# Designing a nanobody against an Actinomadura winged helix regulator

The target is a winged helix-turn-helix transcriptional regulator from Actinomadura, possibly a single domain of it. The site spans helices and adjoining loops, mixing acidic, polar and hydrophobic side chains.

Target sequence: MAQINLDGARPLYLQVADDLEAQIADGTIPRGGRVPSATQICDTYDVSRRTANEALRVLRDKGLVHGVVGRGTFVVEQDD

Starting nanobody: QVQLQESGGGLVQAGGSLRLSCAASGTIRFIKTMGWYRQAPGKERELVASIYFSGRANYADSVKGRFTISRDNAKNTVYLQMNSLKPEDTAVYYCAVRIPINPFTSDTRTYWGQGTQVTVSS

Predicted structure:
């Protein structure tokens, strides 16, 4: 399980995930819409592929997004 | 809305040092870069230094070796250590942050501080 930095810094992948989640919540990434690819996240946030993948994993683990085989990752239609 | 609180400006003699700081608040958005620009009377605003979340930094040629930018990601605060100051460094210094506009492109929106005066006397 991931450990929180004892210096109080929030890990980079969590900050990326928080920002993507905020954009899901405000509709910038619409429900049922495609989530940015790991490549796009790398470019947008200037982060490594590992960081991008970890951020996406956080969103999946929270139930905010789901994978569709051959199609990519999508925002869930309903969050109730 | 993003709020930027600048501090550390003032009057200093040539050869002296100042340290600027700027704290960003009022947003949960990822701040891609933080940086400092300056504008002297009658001149255009110019980049002094910028720094990515990772610590990767860029400097204007005129300040390399004299100024150091650093960033505290836990506090969303950027610092500019200005050493060996010259009268030519006299300007209003503006904090700037860049936040991604959307998650699909590298485009950013820039938010600006109100500026802090730095005056270097000979």

All structures and binding effects here are predicted by computation, and none is measured. Each trial edits the template, the best nanobody so far. Numbering runs sequentially along each chain, without an antibody scheme.

## Trial 1: R56I, P100A and F104I

The binder's R56 forms a salt bridge with target D46, while P100 rests on target T44 and Y45, and F104 on P36. What happens when all three get simple aliphatic side chains?

The edits are predicted to destabilize the complex greatly, and no reliable pose emerges. Losing the charge pair may contribute.

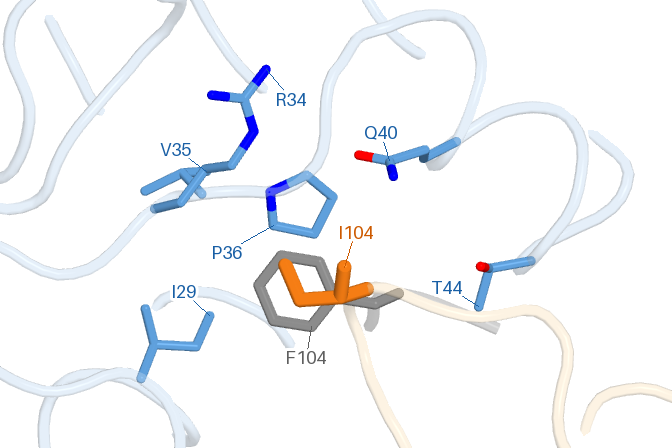
F104I near target P36 and Q40, with the old side chain gray, the new one orange and target residues blue. In every panel, a dashed line is a polar contact in that particular model; the text goes by what most predictions agree on, which may be fewer bonds.

## Trial 2: Y52W and T105L

Y52 lies against target D46, and T105 makes a backbone hydrogen bond to target T44. Would larger, greasier residues help?

This variant is expected to be a weaker binder. Its placement is uncertain, so contacts cannot explain why.

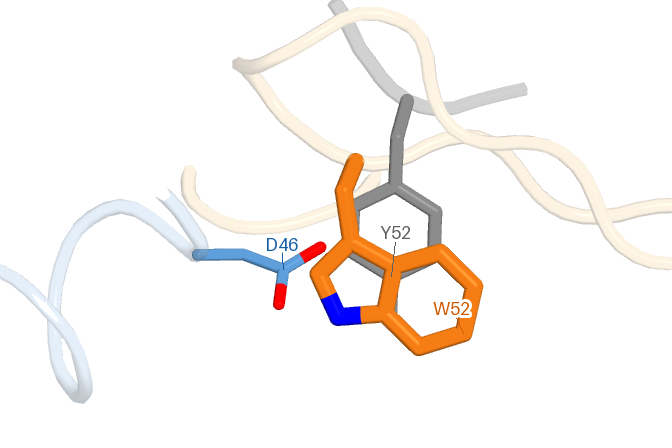
Y52W beside target D46.

## Trial 3: R29Y, P103D and F104Y

R29 pairs with target D19 and touches Q23. P103 contacts target Q23, I29, P36 and T44, and F104 shares P36. How do two tyrosines and an aspartate fare?

A much weaker binder is expected, with no dependable pose. Removing a positive charge while adding a negative one probably suits this acidic site poorly.

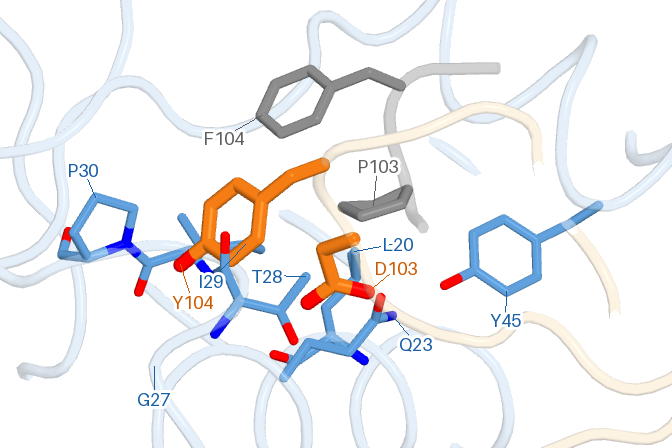
P103D and F104Y, overlaid on the template's pose, near target Q23 and I29.

## Trial 4: P103R and F104L

Both of these CDR3 rings lean on target P36. Can arginine and leucine stand in?

The pair is predicted to destabilize the complex severely. No clear pose results, so disrupted packing around P36 is only a guess.

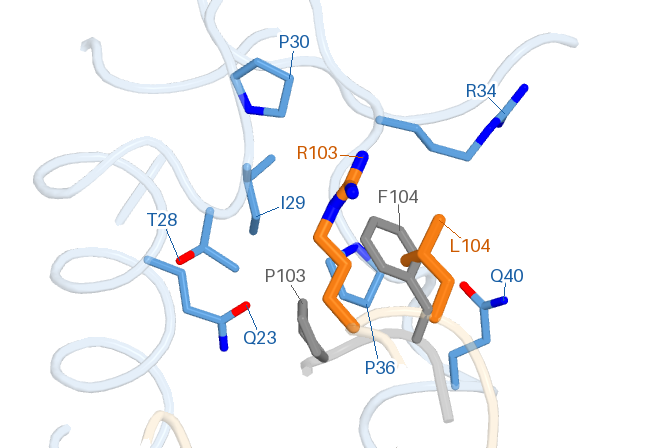
P103R and F104L near target Q23, I29 and P36.

## Trial 5: R29L, T105Y and S106K

R29 bridges to target D19, T105 bonds to target T44, and S106 grazes target D43 and T44. What if a positive charge moves from CDR1 to CDR3, beside a new tyrosine?

The result is expected to be a weaker binder. Its contacts are unresolved, though leucine cannot keep the D19 salt bridge.

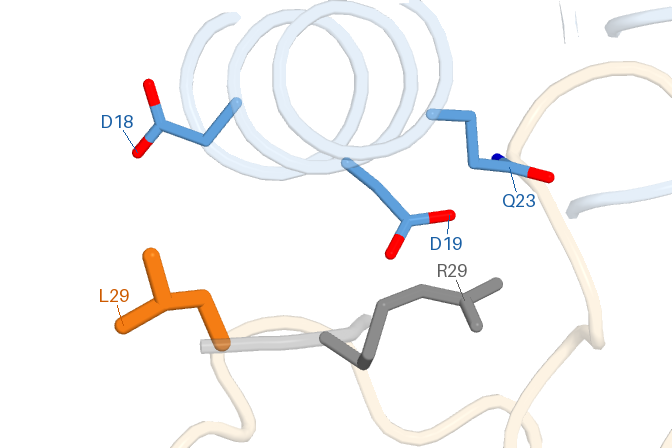
R29L, overlaid on the template's pose, near target D19 and Q23.

## Trial 6: F30N

F30 in CDR1 packs against target L12, Q15, V16, D19 and Y45, with a backbone hydrogen bond to D19. What does trading its ring for a small amide do?

This edit is predicted to stabilize the complex greatly, and it enters the template. N30 keeps the backbone bond and touches target Q23. The pose shifts: binder R29 moves its salt bridge from target D19 to D26, and binder K32 exchanges a hydrogen bond to target T44 for a salt bridge with D43. Binder F53 now covers the patch F30 leaves, so the smaller residue may allow a better overall fit.

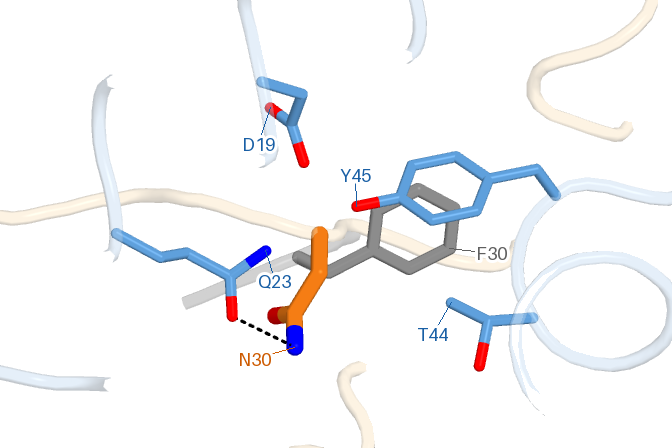
F30N, with the old binder overlaid on the new pose, near target D19, Q23 and Y45.

## Trial 7: K32H and F53Y

K32 pairs with target D43 and touches T44, while F53 covers target L12, Q15, V16, D19 and Y45. Do histidine and tyrosine suit these spots?

Together they are expected to make a much weaker binder. H32 retains only T44, Y53 bonds to the backbone of target Q15, and in the shifted pose binder S54 loses hydrogen bonds to target Y45 and D46. Those losses and the missing salt bridge likely outweigh the new bond.

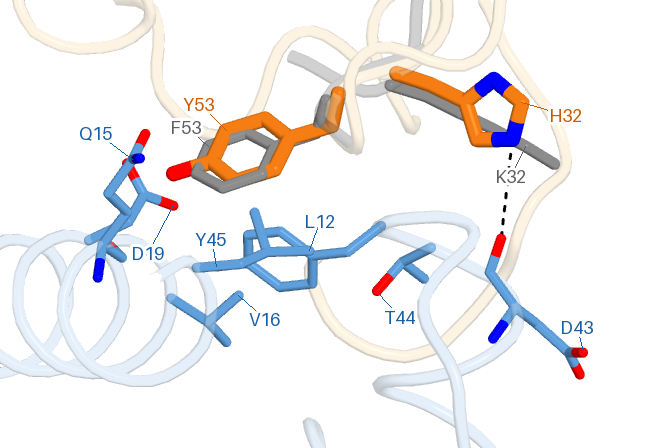
F53Y and K32H with target L12, Q15, D43 and T44.

## Trial 8: R29H and Y52K

R29 lies along target A22 and Q23 and pairs with D26, and Y52 touches target D46. Is it useful to give up one charge and introduce another?

These edits are predicted to stabilize the complex, and both carry forward. H29 keeps the packing and hydrogen-bonds to D26, while K52 adds a salt bridge to D46. That bridge plausibly helps, though neither edit is tested alone.

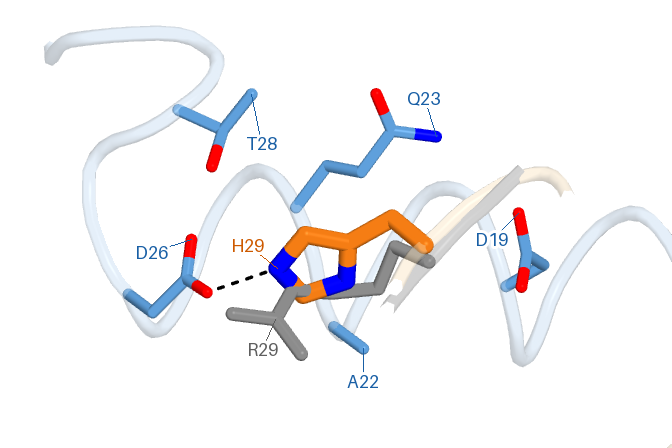
R29H beside target A22, Q23 and D26.

## Trial 9: P103H

P103 now rests on target T28. What does a polar ring change?

Predicted stability is about the same, so the template stays. H103 bonds to target Q23 and touches I29 and P36, but binder F104 loses its P36 contact and its backbone bond to target Q40. The changes may cancel.

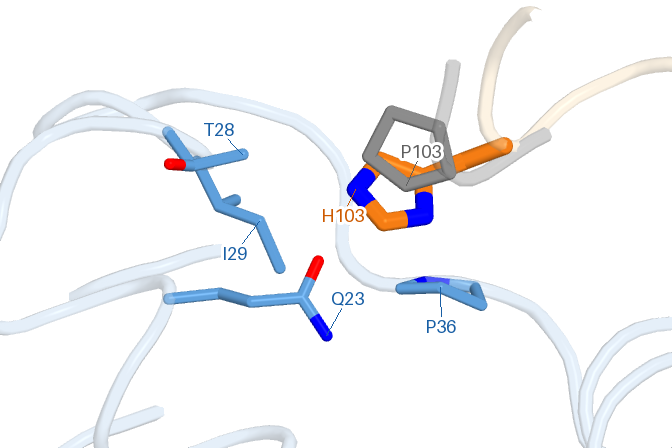
P103H among target Q23, T28, I29 and P36.

## Trial 10: N30Y, P103G and F104W

N30 contacts target D19 and Y45, P103 meets target T28, and F104 lies on target R34, P36 and Q40. Is there room for bigger aromatics and a more flexible loop?

The expectation is a far weaker binder, without a settled pose. Tyrosine may undo the benefit of removing the ring at position 30, although the other edits could also matter.

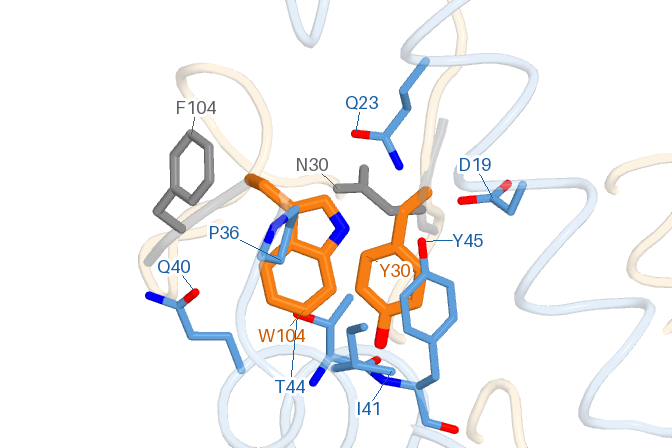
F104W and N30Y, overlaid on the template's pose, near target D19, P36 and Y45.

## Trial 11: T27F, K32Y and S54T

T27 brushes target D26, K32 pairs with target D43, and S54 hydrogen-bonds to target Y45 and D46. Does extra bulk pay?

It is predicted to destabilize the complex sharply. With no trustworthy pose, the lost lysine charge and crowding at position 54 remain only suspects.

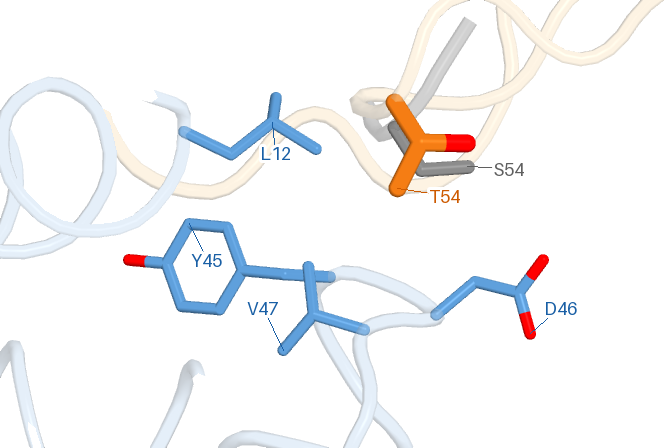
S54T near target Y45 and D46.

## Trial 12: K52G, S54R and F104Y

K52 and S54 both hold target D46, and F104 sits by target P36. Can the CDR2 charge move two places while F104 gains a hydroxyl?

This design is expected to be a much weaker binder. Y104 bonds to the backbone of target R34, but G52 makes no lasting contact and R54 lies on target L12. The pose shifts, and binder K32 leaves target D43. Loosening the hold on both acids is the likely cost.

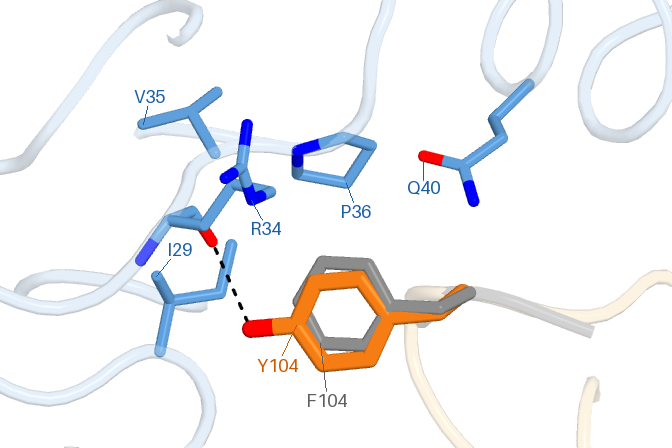
F104Y near target R34, P36 and Q40.

## Trial 13: N30D

N30 makes a backbone hydrogen bond to target D19 and touches Y45. Will an acid of nearly the same shape serve?

This edit alone is predicted to destabilize the complex greatly. No convincing pose appears, but repulsion from D19 is a reasonable inference.

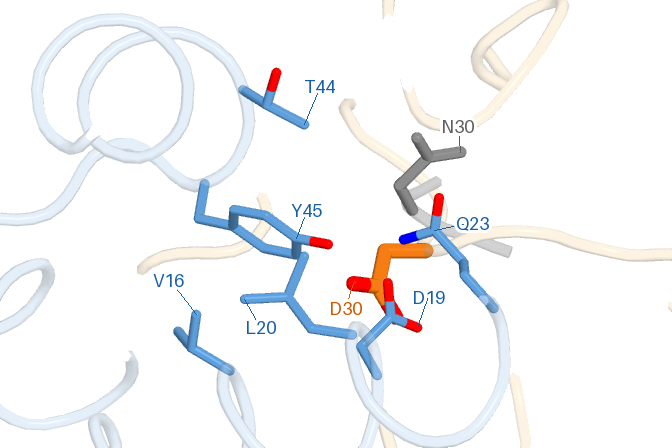
N30D, overlaid on the template's pose, near target D19 and Y45.

## Trial 14: R56K, P100G and P103D

R56 pairs with target D46, P100 skims target T44, and P103 touches target T28. What follows from shortening the cation and replacing both prolines?

A far weaker binder is expected. D103 bonds to target Q23, but K56 and G100 make no steady contact, binder K32 loses its salt bridge, and binder S54 loses its bonds to the target backbone. The damage seems to spread beyond the edited positions.

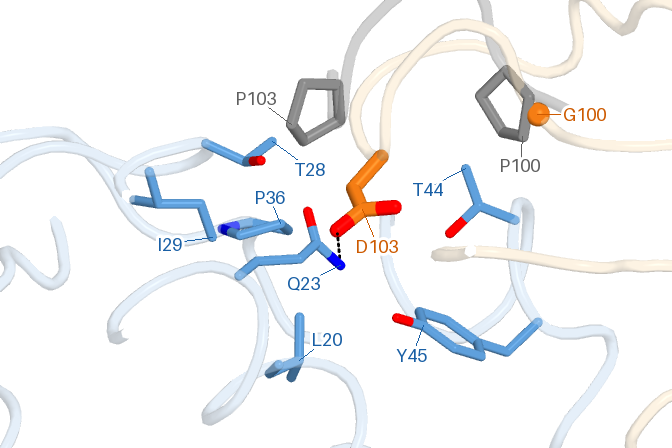
P103D and P100G near target Q23, P36 and T44.

## Trial 15: P103F

P103 still rests on target T28. Does a large hydrophobic ring offer more?

The variant is expected to bind about equally well, and the template keeps proline. F103 touches target Q23 and P36 and makes a backbone bond to Q40, while binder F104 gives up those same P36 and Q40 interactions. One neighbour apparently just replaces the other.

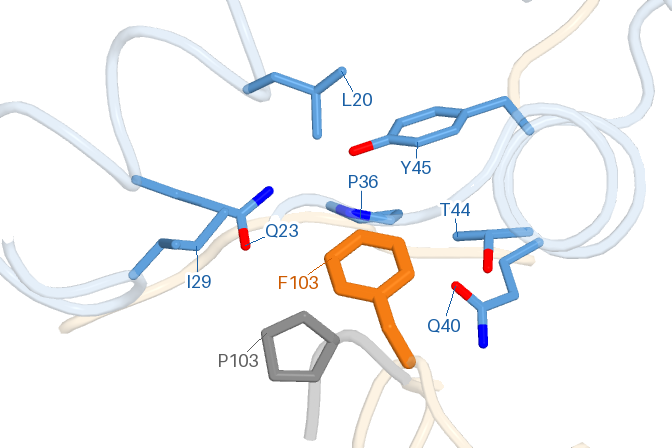
P103F near target Q23, P36 and Q40.

## Trial 16: H29R, S54R and R56I

H29 hydrogen-bonds to target D26, while S54 and R56 engage target D46. How does this rearrangement of arginines fare?

It is predicted to destabilize the complex heavily. R29 touches only target Q23, R54 reaches target L12 and the D46 backbone, and I56 meets target I4. The salt bridges from binder positions 56 and 32 disappear, which probably contributes.

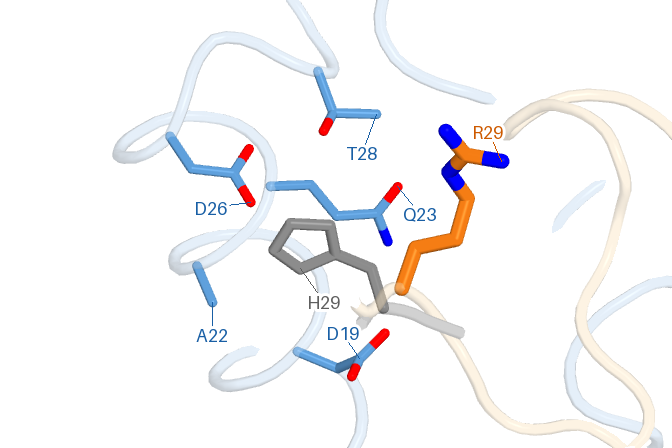
H29R near target A22, Q23 and D26.

## Trial 17: I28L, I31V and P100A

I28 and I31 have no consistent target contact, and P100 only grazes target T44. Can such peripheral edits matter?

They are predicted to stabilize the complex, and all three join the template. The new residues hardly touch the target, but binder N30 gains hydrogen bonds to target Q23 and Y45 and packs against T44. Binder F53 and F104 release target D19 and P36, respectively. The loops may settle differently around N30, though no single edit can take credit.

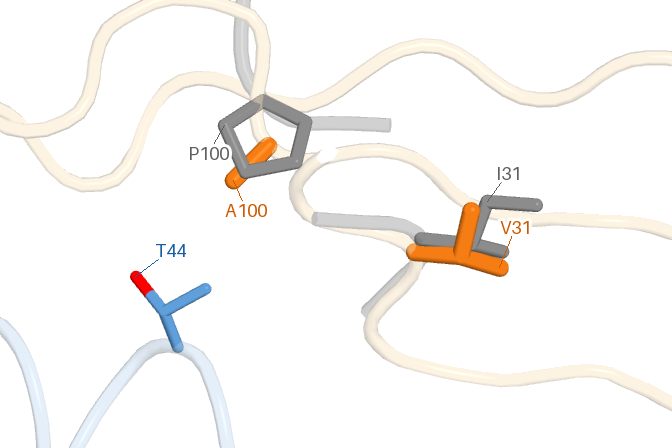
P100A and I31V with target T44.

## What this target wants

The best design comes from trial 17 and carries I28L, R29H, F30N, I31V, Y52K and P100A. It is expected to be a much stronger binder than the start, with a confidently modelled interface.

Final sequence: QVQLQESGGGLVQAGGSLRLSCAASGTLHNVKTMGWYRQAPGKERELVASIKFSGRANYADSVKGRFTISRDNAKNTVYLQMNSLKPEDTAVYYCAVRIAINPFTSDTRTYWGQGTQVTVSS

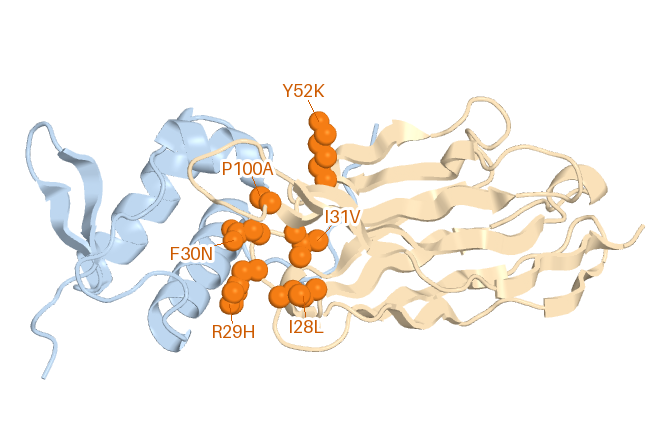
The final complex, with the target pale blue, the binder pale orange and the changed side chains as orange spheres.

In CDR1, the predictions favor a small, neutral amide at position 30, bonding to target D19, Q23 and Y45. Histidine at 29 meets target D26, and lysine at 32 pairs with target D43.

In CDR2, they favor surrounding target D46 with positive side chains at 52 and 56 and a compact serine at 54, while phenylalanine at 53 covers target L12, V16 and Y45. In CDR3, the favored design keeps phenylalanine at 104 against target R34, V35 and Q40, and position 103 accepts proline, histidine or phenylalanine.

The predictions argue most directly against aspartate or phenylalanine at 30. Less certainly, because those edits come in groups, they also discourage enlarging the binder's S54, placing aspartate at 103, and giving up the salt bridges to target D43 and D46.